Client: My target is a galectin from Strongyloidea, or possibly one domain of it. The site is mostly β-strand, with greasy side chains interspersed among charged ones. How can a minibinder satisfy backbone hydrogen bonds and cover that grease without stranding a charge?

The target sequence is: MKLSRLSLRFNINLLKKNGDIALHLNPRFNEKGKGFICGKGKPGCVIRNSLVNGEWGNEEREGKNPFEKGVGFDLEIKNEEYAFQIFVNGERFASYAHRIDPREVGGLQIQGDIELTGIQLVGN

My starting binder is: QQVIKLRFRIPKDPKESPKLDPVIFLTGGNLEIIFSNINDDDSPFSREEVIRFKRKMEKILKEIREQQ

Folding the sequences together gives this model.
């Protein structure tokens, strides 16, 4: 039996209706025997990217991974004029400059072994 | 400026939380749920499991509407 908790992976995507991804948030963890997905000396990283007209852009991987395997979390994304500001468990994690007009973002996609238990939308 | 606040938990048993990739859209001020990985031939989930997951997501959506 394969233990699913050892392979817990998830993505959180902010979408346009055409399927483009304004923000793809993908926590990664180095796995035993799999080499260094996030670089030597790093237990994990959080990949950020966008899918624009069906094509992935450049990955952003900087910053300490604030996510822990198997642990629930709070995620806050502030949609500011020039960037998304990303907070995890109340602490700033990263800024992600817009690659897609932020006014066209209307969808939220959750992929993987996590469960959404709360959502709040705040804005004018 | 818009702020999206999300809370997540990690299910201890994957079968209690089927691997469905829900997509939530705001359309005309309403939330719609789409399960992007449900298909006829390759789904590992029974119709009963899909119904249970949809009920969980409807509860979340109801809570969201009550916060709006």
């Amino acid at each position: 039996m394969k233990l699913s908790r050892l392979s817990l992976r998830f993505n959180i995507n902010l979408l346009k209706k055409n399927g483009d991804i304004a923000l793809h948030l993908n926590p990664r963890f180095n796995e035993k025997g799999k080499g260094f997905i996030c670089g030597k000396g790093k237990p994990g990283c959080v990949i950020r990217n966008s899918l624009v007209n069906g094509e992935w852009g450049n990955e952003e991987r900087e910053g300490k991974n604030p996510f822990e395997k198997g642990v629930g979390f709070d995620l806050e994304i502030k949609n500011e004029e020039y960037a998304f500001q990303i907070f995890v468990n109340g602490e700033r994690f990263a800024s992600y400059a817009h690659r897609i007009d932020p006014r066209e973002v209307g969808g939220l996609q959750i992929q993987g072994d996590i469960e959404l238990t709360g959502i709040q939308l705040v804005g004018n | 400026q818009q702020v999206i606040k999300l809370r997540f938990r990690i299910p201890k048993d994957p079968k209690e939380s089927p691997k469905l990739d829900p997509v939530i859209f705001l359309t005309g001020g309403n939330l719609e749920i789409i399960f992007s990985n449900i298909n006829d031939d390759d789904s590992p989930f029974s119709r009963e499991e899909v119904i249970r997951f949809k009920r969980k997501m409807e509860k979340i959506l109801k809570e969201i509407r009550e916060q709006q």

Consultant: Every structure and outcome I describe is computed, not measured. We compare each variant with the reference, the best design so far. Initially that is your starting binder, which the predictions cannot place reliably on the target.

Client: Imagine p.Leu6Val, in the binder's first strand, with no known contacts yet. How does affinity compare?

Consultant: Lower predicted affinity. The placement stays uncertain, so contacts cannot say why.

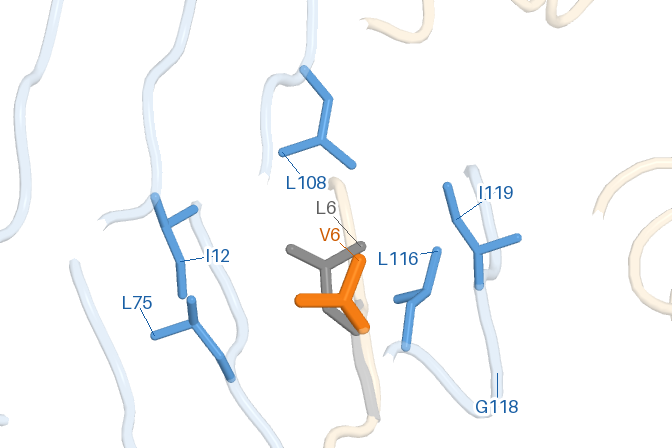
Binder mutation p.Leu6Val near target Ile12, Leu75 and Leu108, with the old side chain gray, the new one orange and target residues blue. Each close-up shows one of several predicted models, with close polar atoms joined by dashes; a bond that most other predictions lack is treated as absent in the text.

Client: Can I order p.Lys5Glu without losing binding? That neighbor has no established partners either.

Consultant: No, predicted binding drops. The charge reversal also yields no dependable pose to interpret.

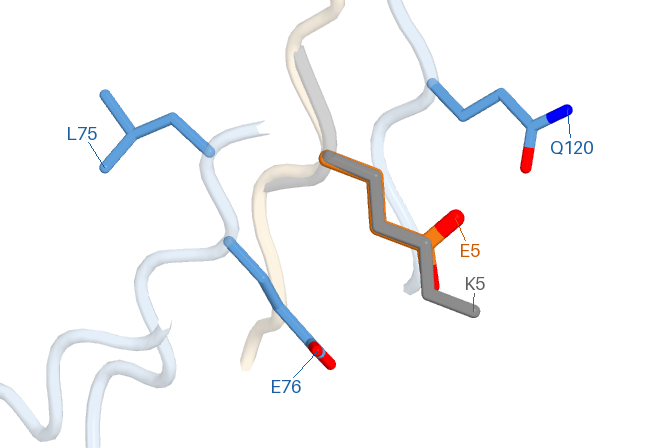
Mutation p.Lys5Glu beside target Leu75, Glu76 and Gln120.

Client: Tag p.Asp13Ser, in a loop, with p.Lys19Arg and p.Pro22Leu, in the second strand: better, worse or tie? None starts with defined contacts.

Consultant: Far better in the predictions, and this becomes the reference. A pose emerges: Ser13 grazes target Leu8, Arg19 forms a salt bridge with target Asp113, and Leu22 pairs backbones with target Ile110. Replacing proline supplies a backbone NH, which plausibly helps strand pairing, but no mutation can take sole credit.

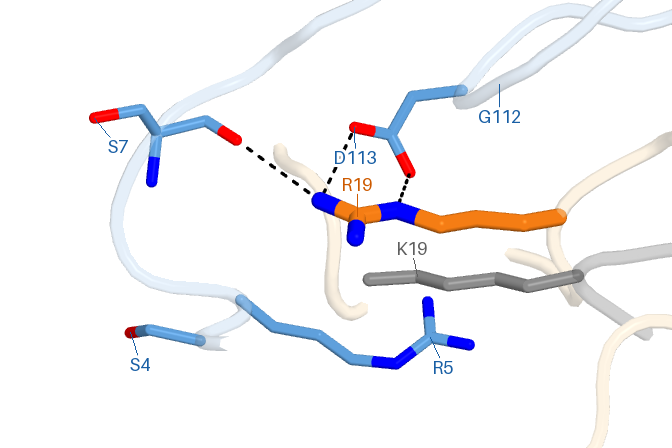
Mutation p.Lys19Arg with target Arg5, Ser7 and Asp113.

Client: Is binding impaired by p.Gln2His, p.Arg19Lys and p.Ile60Val together? Gln2 pairs with target Asn79, Arg19 also hydrogen-bonds to the target's Ser7 backbone, and helical Ile60 rests against target residues Leu116 to Gly118.

Consultant: Yes, severely, by prediction. His2 loses its pairing, Lys19 retains only the salt bridge, and Val60 moves to target Ile119. Any of these could contribute.

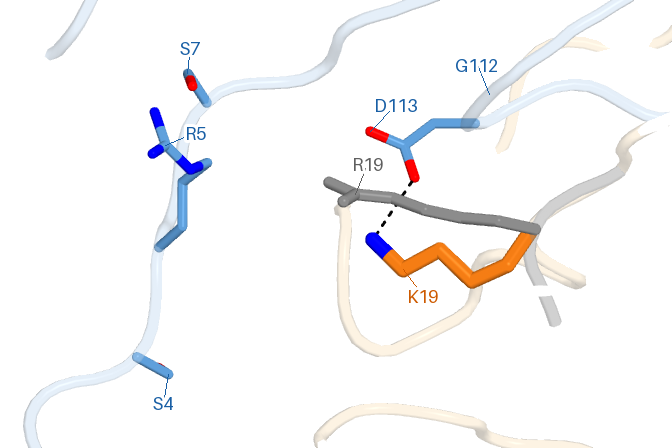
Mutation p.Arg19Lys with target Ser7, Gly112 and Asp113.

Client: Suppose only p.Gln1Asp differs from the reference. Gln1 leans on target Glu80.

Consultant: Much lower predicted affinity, and no reliable pose. Repulsion between neighboring acids is a possible cause.

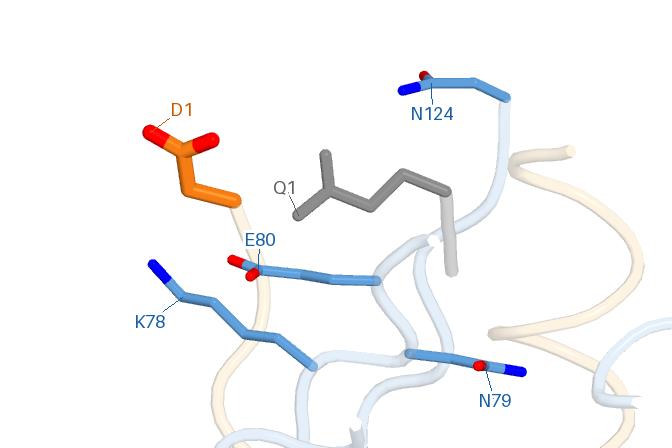
Mutation p.Gln1Asp overlaid on the earlier pose, near target Asn79 and Glu80.

Client: Is p.Lys56Arg safe to order? This helix lysine forms a salt bridge with target Glu115.

Consultant: No, predicted binding falls sharply. Arg56 finds no lasting partner, and binder Met57 leaves target Leu116. The charge is conserved, and these contacts don't account for so large a drop.

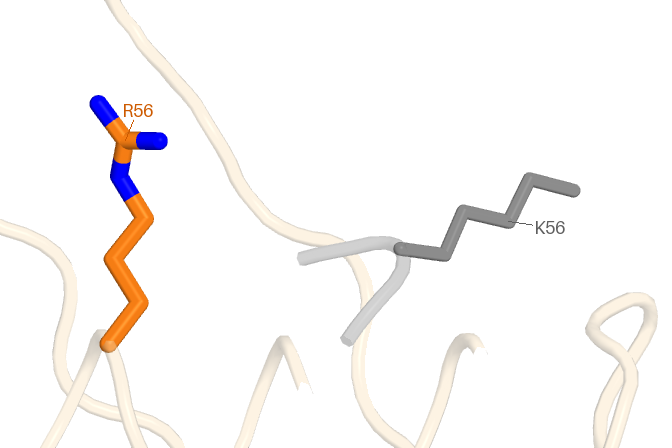
Mutation p.Lys56Arg, with the old binder overlaid on the new pose and no target residue close enough to draw.

Client: How would you tag p.Phe8Tyr, p.Leu20Ala and p.Ile24Val? Phe8 nestles among target Ile12, Phe73, Leu75, Ile110, Ile114 and Leu116. Leu20 touches target Ile110, and Ile24 pairs with target Leu108.

Consultant: Far worse, as modelled, with no trustworthy pose. Adding a hydroxyl among greasy groups while trimming nearby side chains probably spoils the packing, though the effects are inseparable.

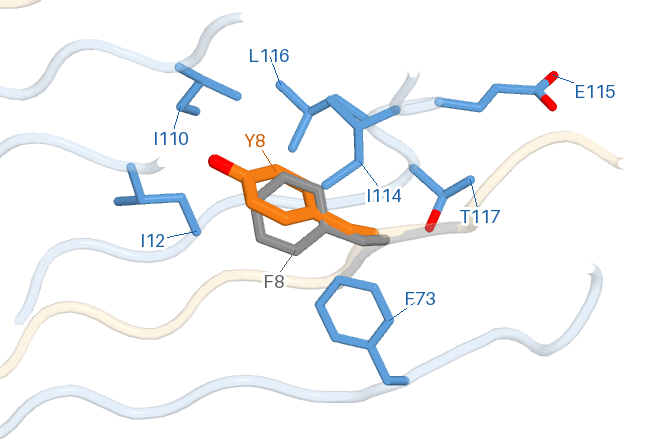
Mutation p.Phe8Tyr among target Phe73, Ile114 and Leu116.

Client: Do p.Phe8Met, p.Leu20Asn and p.Ile38Gln impair binding? The first two alter those same hydrophobic contacts, while Ile38, in the third strand, has no steady ones.

Consultant: Yes, predicted binding is impaired. Met8 keeps most of the ring's neighbors and Gln38 stays away. Asn20 hydrogen-bonds to the target's Ile114 backbone, but both it and Met8 miss target Ile110. Lost hydrophobic cover may be the cost.

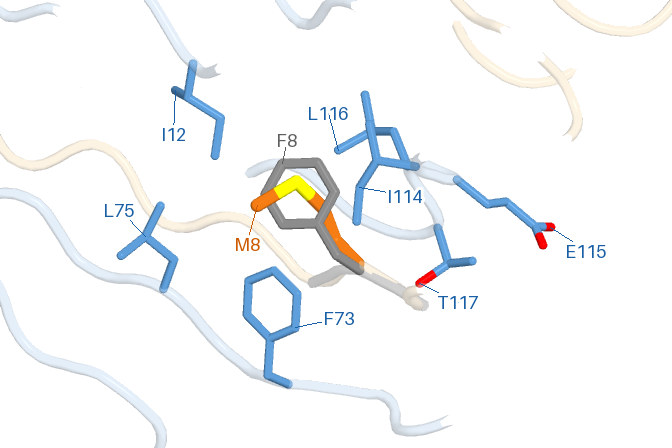
Mutation p.Phe8Met among target Ile12, Phe73 and Leu116.

Client: Imagine just p.Leu6Ile. Leu6 now pairs backbones with target Leu75 and touches its side chain, plus target Leu108 and Ile119.

Consultant: Higher predicted affinity, so we carry it forward. Ile6 keeps the pairing and trades target Ile119 for Ile12 and Ile110. Its β-branching suits a strand, but valine is branched too and did poorly in the starting binder, so size probably matters as well. Binder Lys56 loses its salt bridge here, suggesting that bond is dispensable.

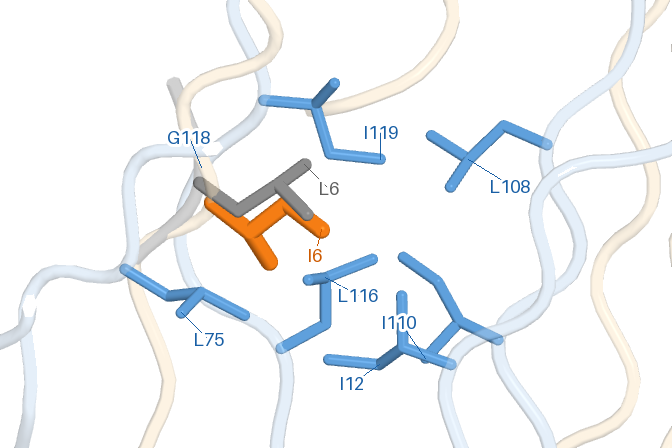
Mutation p.Leu6Ile among target Ile12, Leu75, Leu108 and Ile110.

Client: Can I safely order p.Val3Gln, p.Pro11His and p.Pro14Glu? Val3 pairs with target Val122 and touches target Glu76 and Lys78. The loop prolines meet target Asp113 and the target's Arg5 region, respectively.

Consultant: No, predicted binding drops. The pose shifts, Gln3 and His11 make only glancing contact, and Glu14 disengages. Losing a strand-favoring valine and rigid prolines together may loosen the alignment.

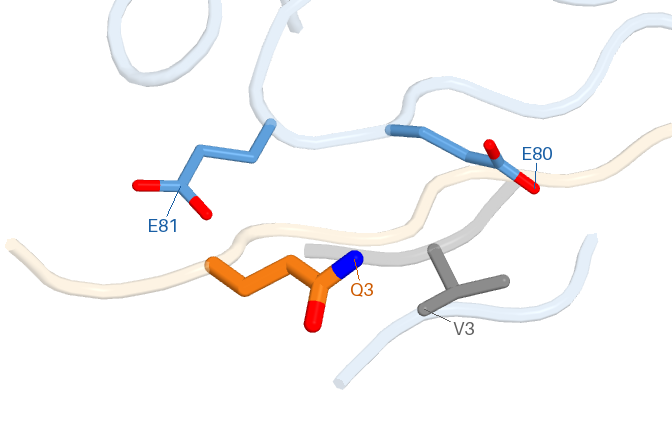
Mutation p.Val3Gln near target Glu80 and Glu81, with the old binder overlaid on the new pose.

Client: Your tag for p.Phe8Gln alone? The ring now contacts target Phe10, Phe67, Phe73, Leu75, Ile114 and Leu116.

Consultant: Far worse, by prediction. Gln8 still pairs with the target's Phe73 backbone but no longer reaches target Phe67 or Leu75. A polar amide seems a poor substitute for a large nonpolar ring here.

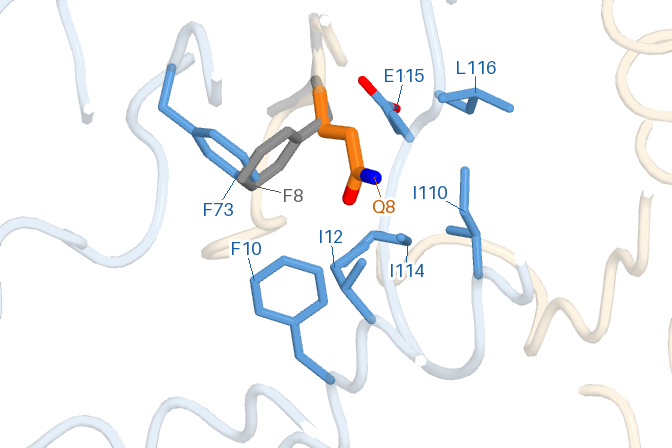
Mutation p.Phe8Gln among target Phe10, Phe73 and Leu116.

Client: Does p.Arg19Leu impair binding? Arg19 bridges to target Asp113 and bonds to the target backbone at Ser4 and Ser7, though it lies near the like-charged target Arg5.

Consultant: Yes, in the predictions. Leu19 only brushes target Gly112 and Asp113. Arginine's polar bonds apparently outweigh any repulsion, and lysine, too, lacked those backbone bonds.

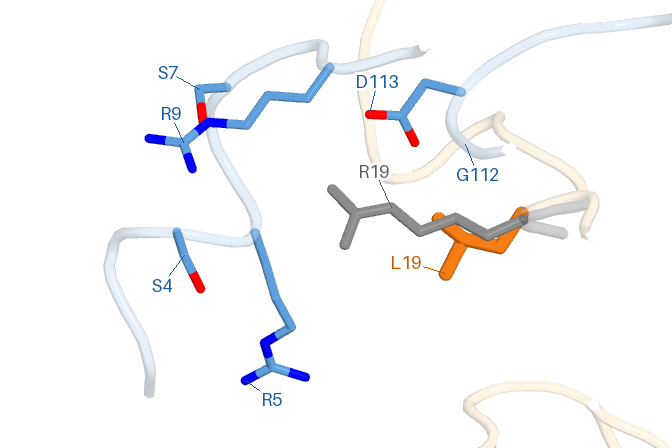
Mutation p.Arg19Leu with target Ser4, Arg5, Ser7 and Asp113.

Client: Picture p.Ile4Gly, p.Phe8His and p.Ile10Val together. Ile4 touches target Leu14 and Leu121, Phe8 fills its hydrophobic pocket, and Ile10 meets target Leu8, Phe10, Phe29, Phe67 and Phe73.

Consultant: Much lower predicted affinity, with no dependable placement. Each mutation removes hydrophobic bulk from the same strand, and glycine adds flexibility, so the damage may be cumulative.

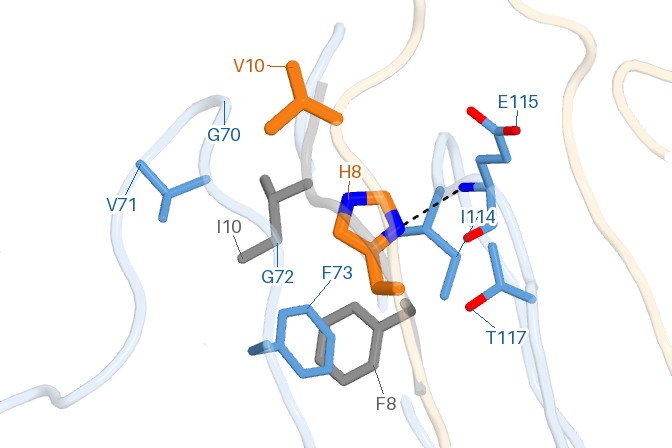
Mutations p.Phe8His and p.Ile10Val near target Val71, Phe73 and Ile114.

Client: Could I order p.Ile4Lys, p.Pro11Val and p.Pro44Ser without worry? Ile4 also pairs with target Ile77, Pro11 touches target Asp113, and loop residue Pro44 skims target Arg5.

Consultant: No, expect weaker binding. The pose moves: Lys4 pairs with target Asn79 and Val122, Val11 meets target Thr117, and Ser44 loses touch. Lysine may be avoiding the leucines, but this variant cannot isolate that.

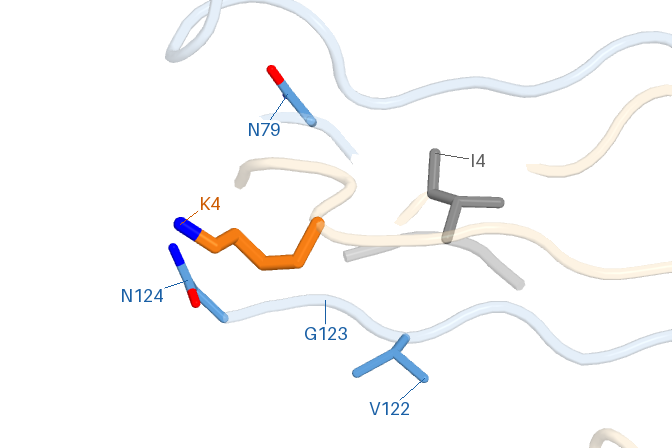
Mutation p.Ile4Lys near target Asn79, Val122 and Asn124, with the old binder overlaid on the new pose.

Client: Tag p.Phe25Tyr. This second-strand ring lies against target Leu15, Lys16, Lys17, Gly106 and Gly107.

Consultant: A predicted tie, so the reference keeps Phe25. Tyr25 preserves most of the packing and hydrogen-bonds to the target's Lys16 backbone. This more polar spot seems to tolerate a hydroxyl without rewarding it.

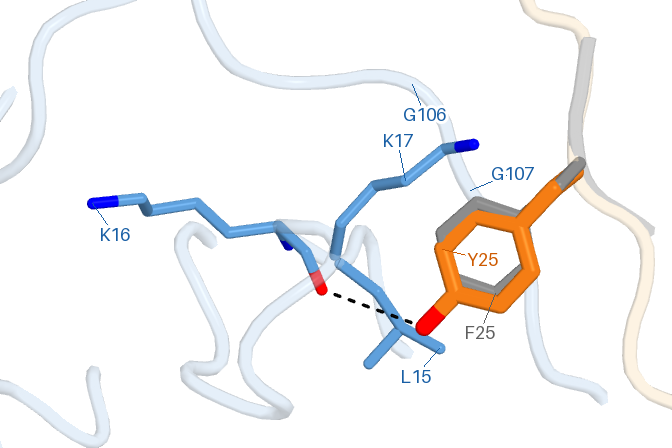
Mutation p.Phe25Tyr beside target Leu15, Lys16 and Lys17.

Client: Is binding impaired by p.Ile4Thr, changing only the residue against target Leu14 and Leu121?

Consultant: Not at all; predicted binding is enhanced, and this becomes the reference. Thr4 still pairs with target Ile77 and touches target Leu121, while exchanging target Leu14 for Leu108. Unlike glycine or lysine, it retains β-branching, and its smaller size may fit better. No new hydrogen bond explains the gain.

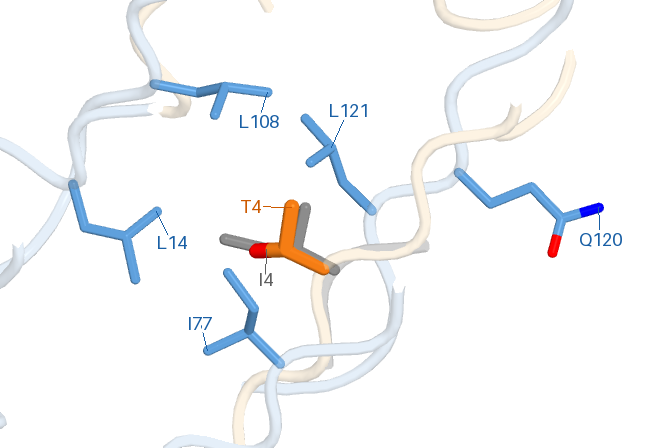
Mutation p.Ile4Thr among target Leu14, Ile77, Leu108 and Leu121.

Client: Imagine p.Ile6Tyr, where isoleucine touches target Ile12, Leu108 and Ile110.

Consultant: Much lower predicted affinity. Tyr6 keeps its backbone pairing but swaps target Ile12 and Ile110 for Ile119, and binder Gln2 loses its hydrogen bonds. The ring is probably too bulky for this space.

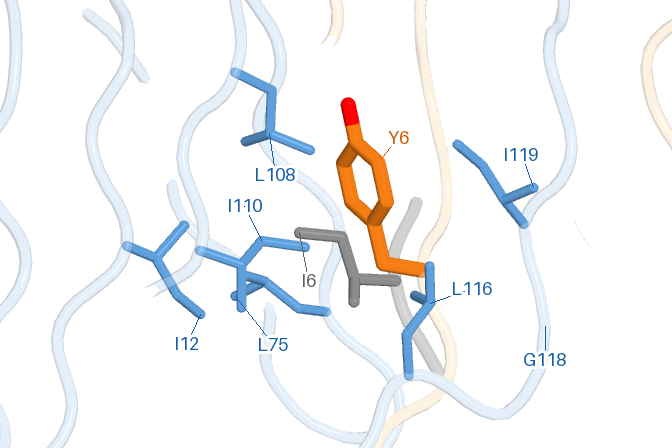
Mutation p.Ile6Tyr among target Ile12, Leu108, Ile110 and Ile119.

Client: Can I order p.Val3Ile, p.Glu16Asp and p.Phe25Arg? Val3 pairs with target Val122, loop residue Glu16 sits near the like-charged target Glu115, and Phe25 covers target residues Leu15 to Lys17.

Consultant: No, predicted binding drops steeply. Ile3 loses its pairing, Asp16 disengages, and Arg25 merely skirts target Gly106 and Gly107. Arginine may be unwelcome beside the target's lysines, though the other mutations could share the blame.

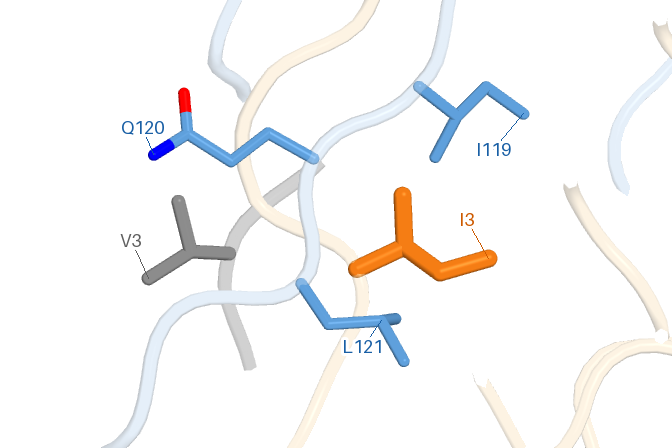
Mutation p.Val3Ile near target Gln120 and Leu121, with the old binder overlaid on the new pose.

Client: What tag goes on p.Gln1Asp, p.Lys5Arg and p.Lys56Arg? Gln1 touches target Asn79 and Glu80, Lys5 meets target Glu76 and Gln120, and Lys56 has no steady partner now.

Consultant: Worse, as computed. Arg5 gains a salt bridge with target Glu76, Asp1 moves to target Asn124, and Arg56 grazes target Leu116. Binder Arg7 loses its bridge to target Asp74. Asp1 and Arg56 each did badly alone, so they could mask any benefit from Arg5.

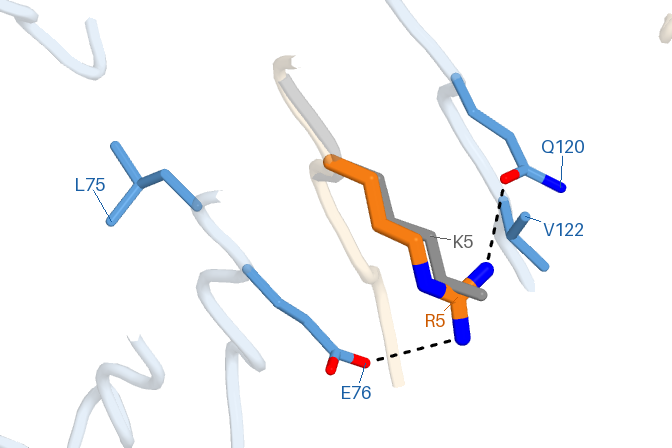
Mutation p.Lys5Arg beside target Glu76 and Gln120.

Client: Which design comes out best overall?

Consultant: The one carrying p.Ile4Thr, p.Leu6Ile, p.Asp13Ser, p.Lys19Arg and p.Pro22Leu. It has a confidently modelled interface and far better predicted binding than the start.

Its sequence is: QQVTKIRFRIPKSPKESPRLDLVIFLTGGNLEIIFSNINDDDSPFSREEVIRFKRKMEKILKEIREQQ

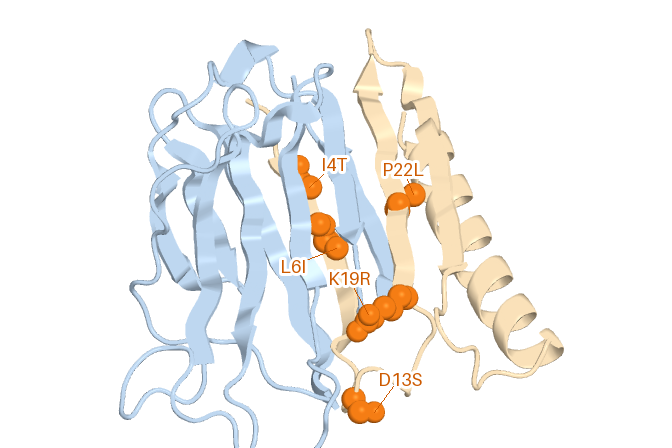
The final complex, with the target pale blue, the binder pale orange and side chains that differ from the start as orange spheres.

Client: So what does this target want from a binder?

Consultant: The predictions favor strand pairing around a hydrophobic core. Binder residues 2 to 10 run between the target's Gly70–Asn79 and Glu115–Val122 stretches. Binder residues 20 to 26 follow target Gly106–Gly112, while the helix covers target Leu116–Gln120.

On the binder, they favor small, branched threonine at 4, isoleucine at 6, phenylalanine at 8 and arginine at 19, facing target Asp113. Either phenylalanine or tyrosine serves at 25. Val3, Ile10, Leu20 and Leu22 are worth keeping, though they were only changed in combinations.

They disfavor aspartate at 1, a bulky ring at 6, polar replacements at 8, leucine at 19 and arginine at 56, and probably proline at 22, where the strand needs to pair.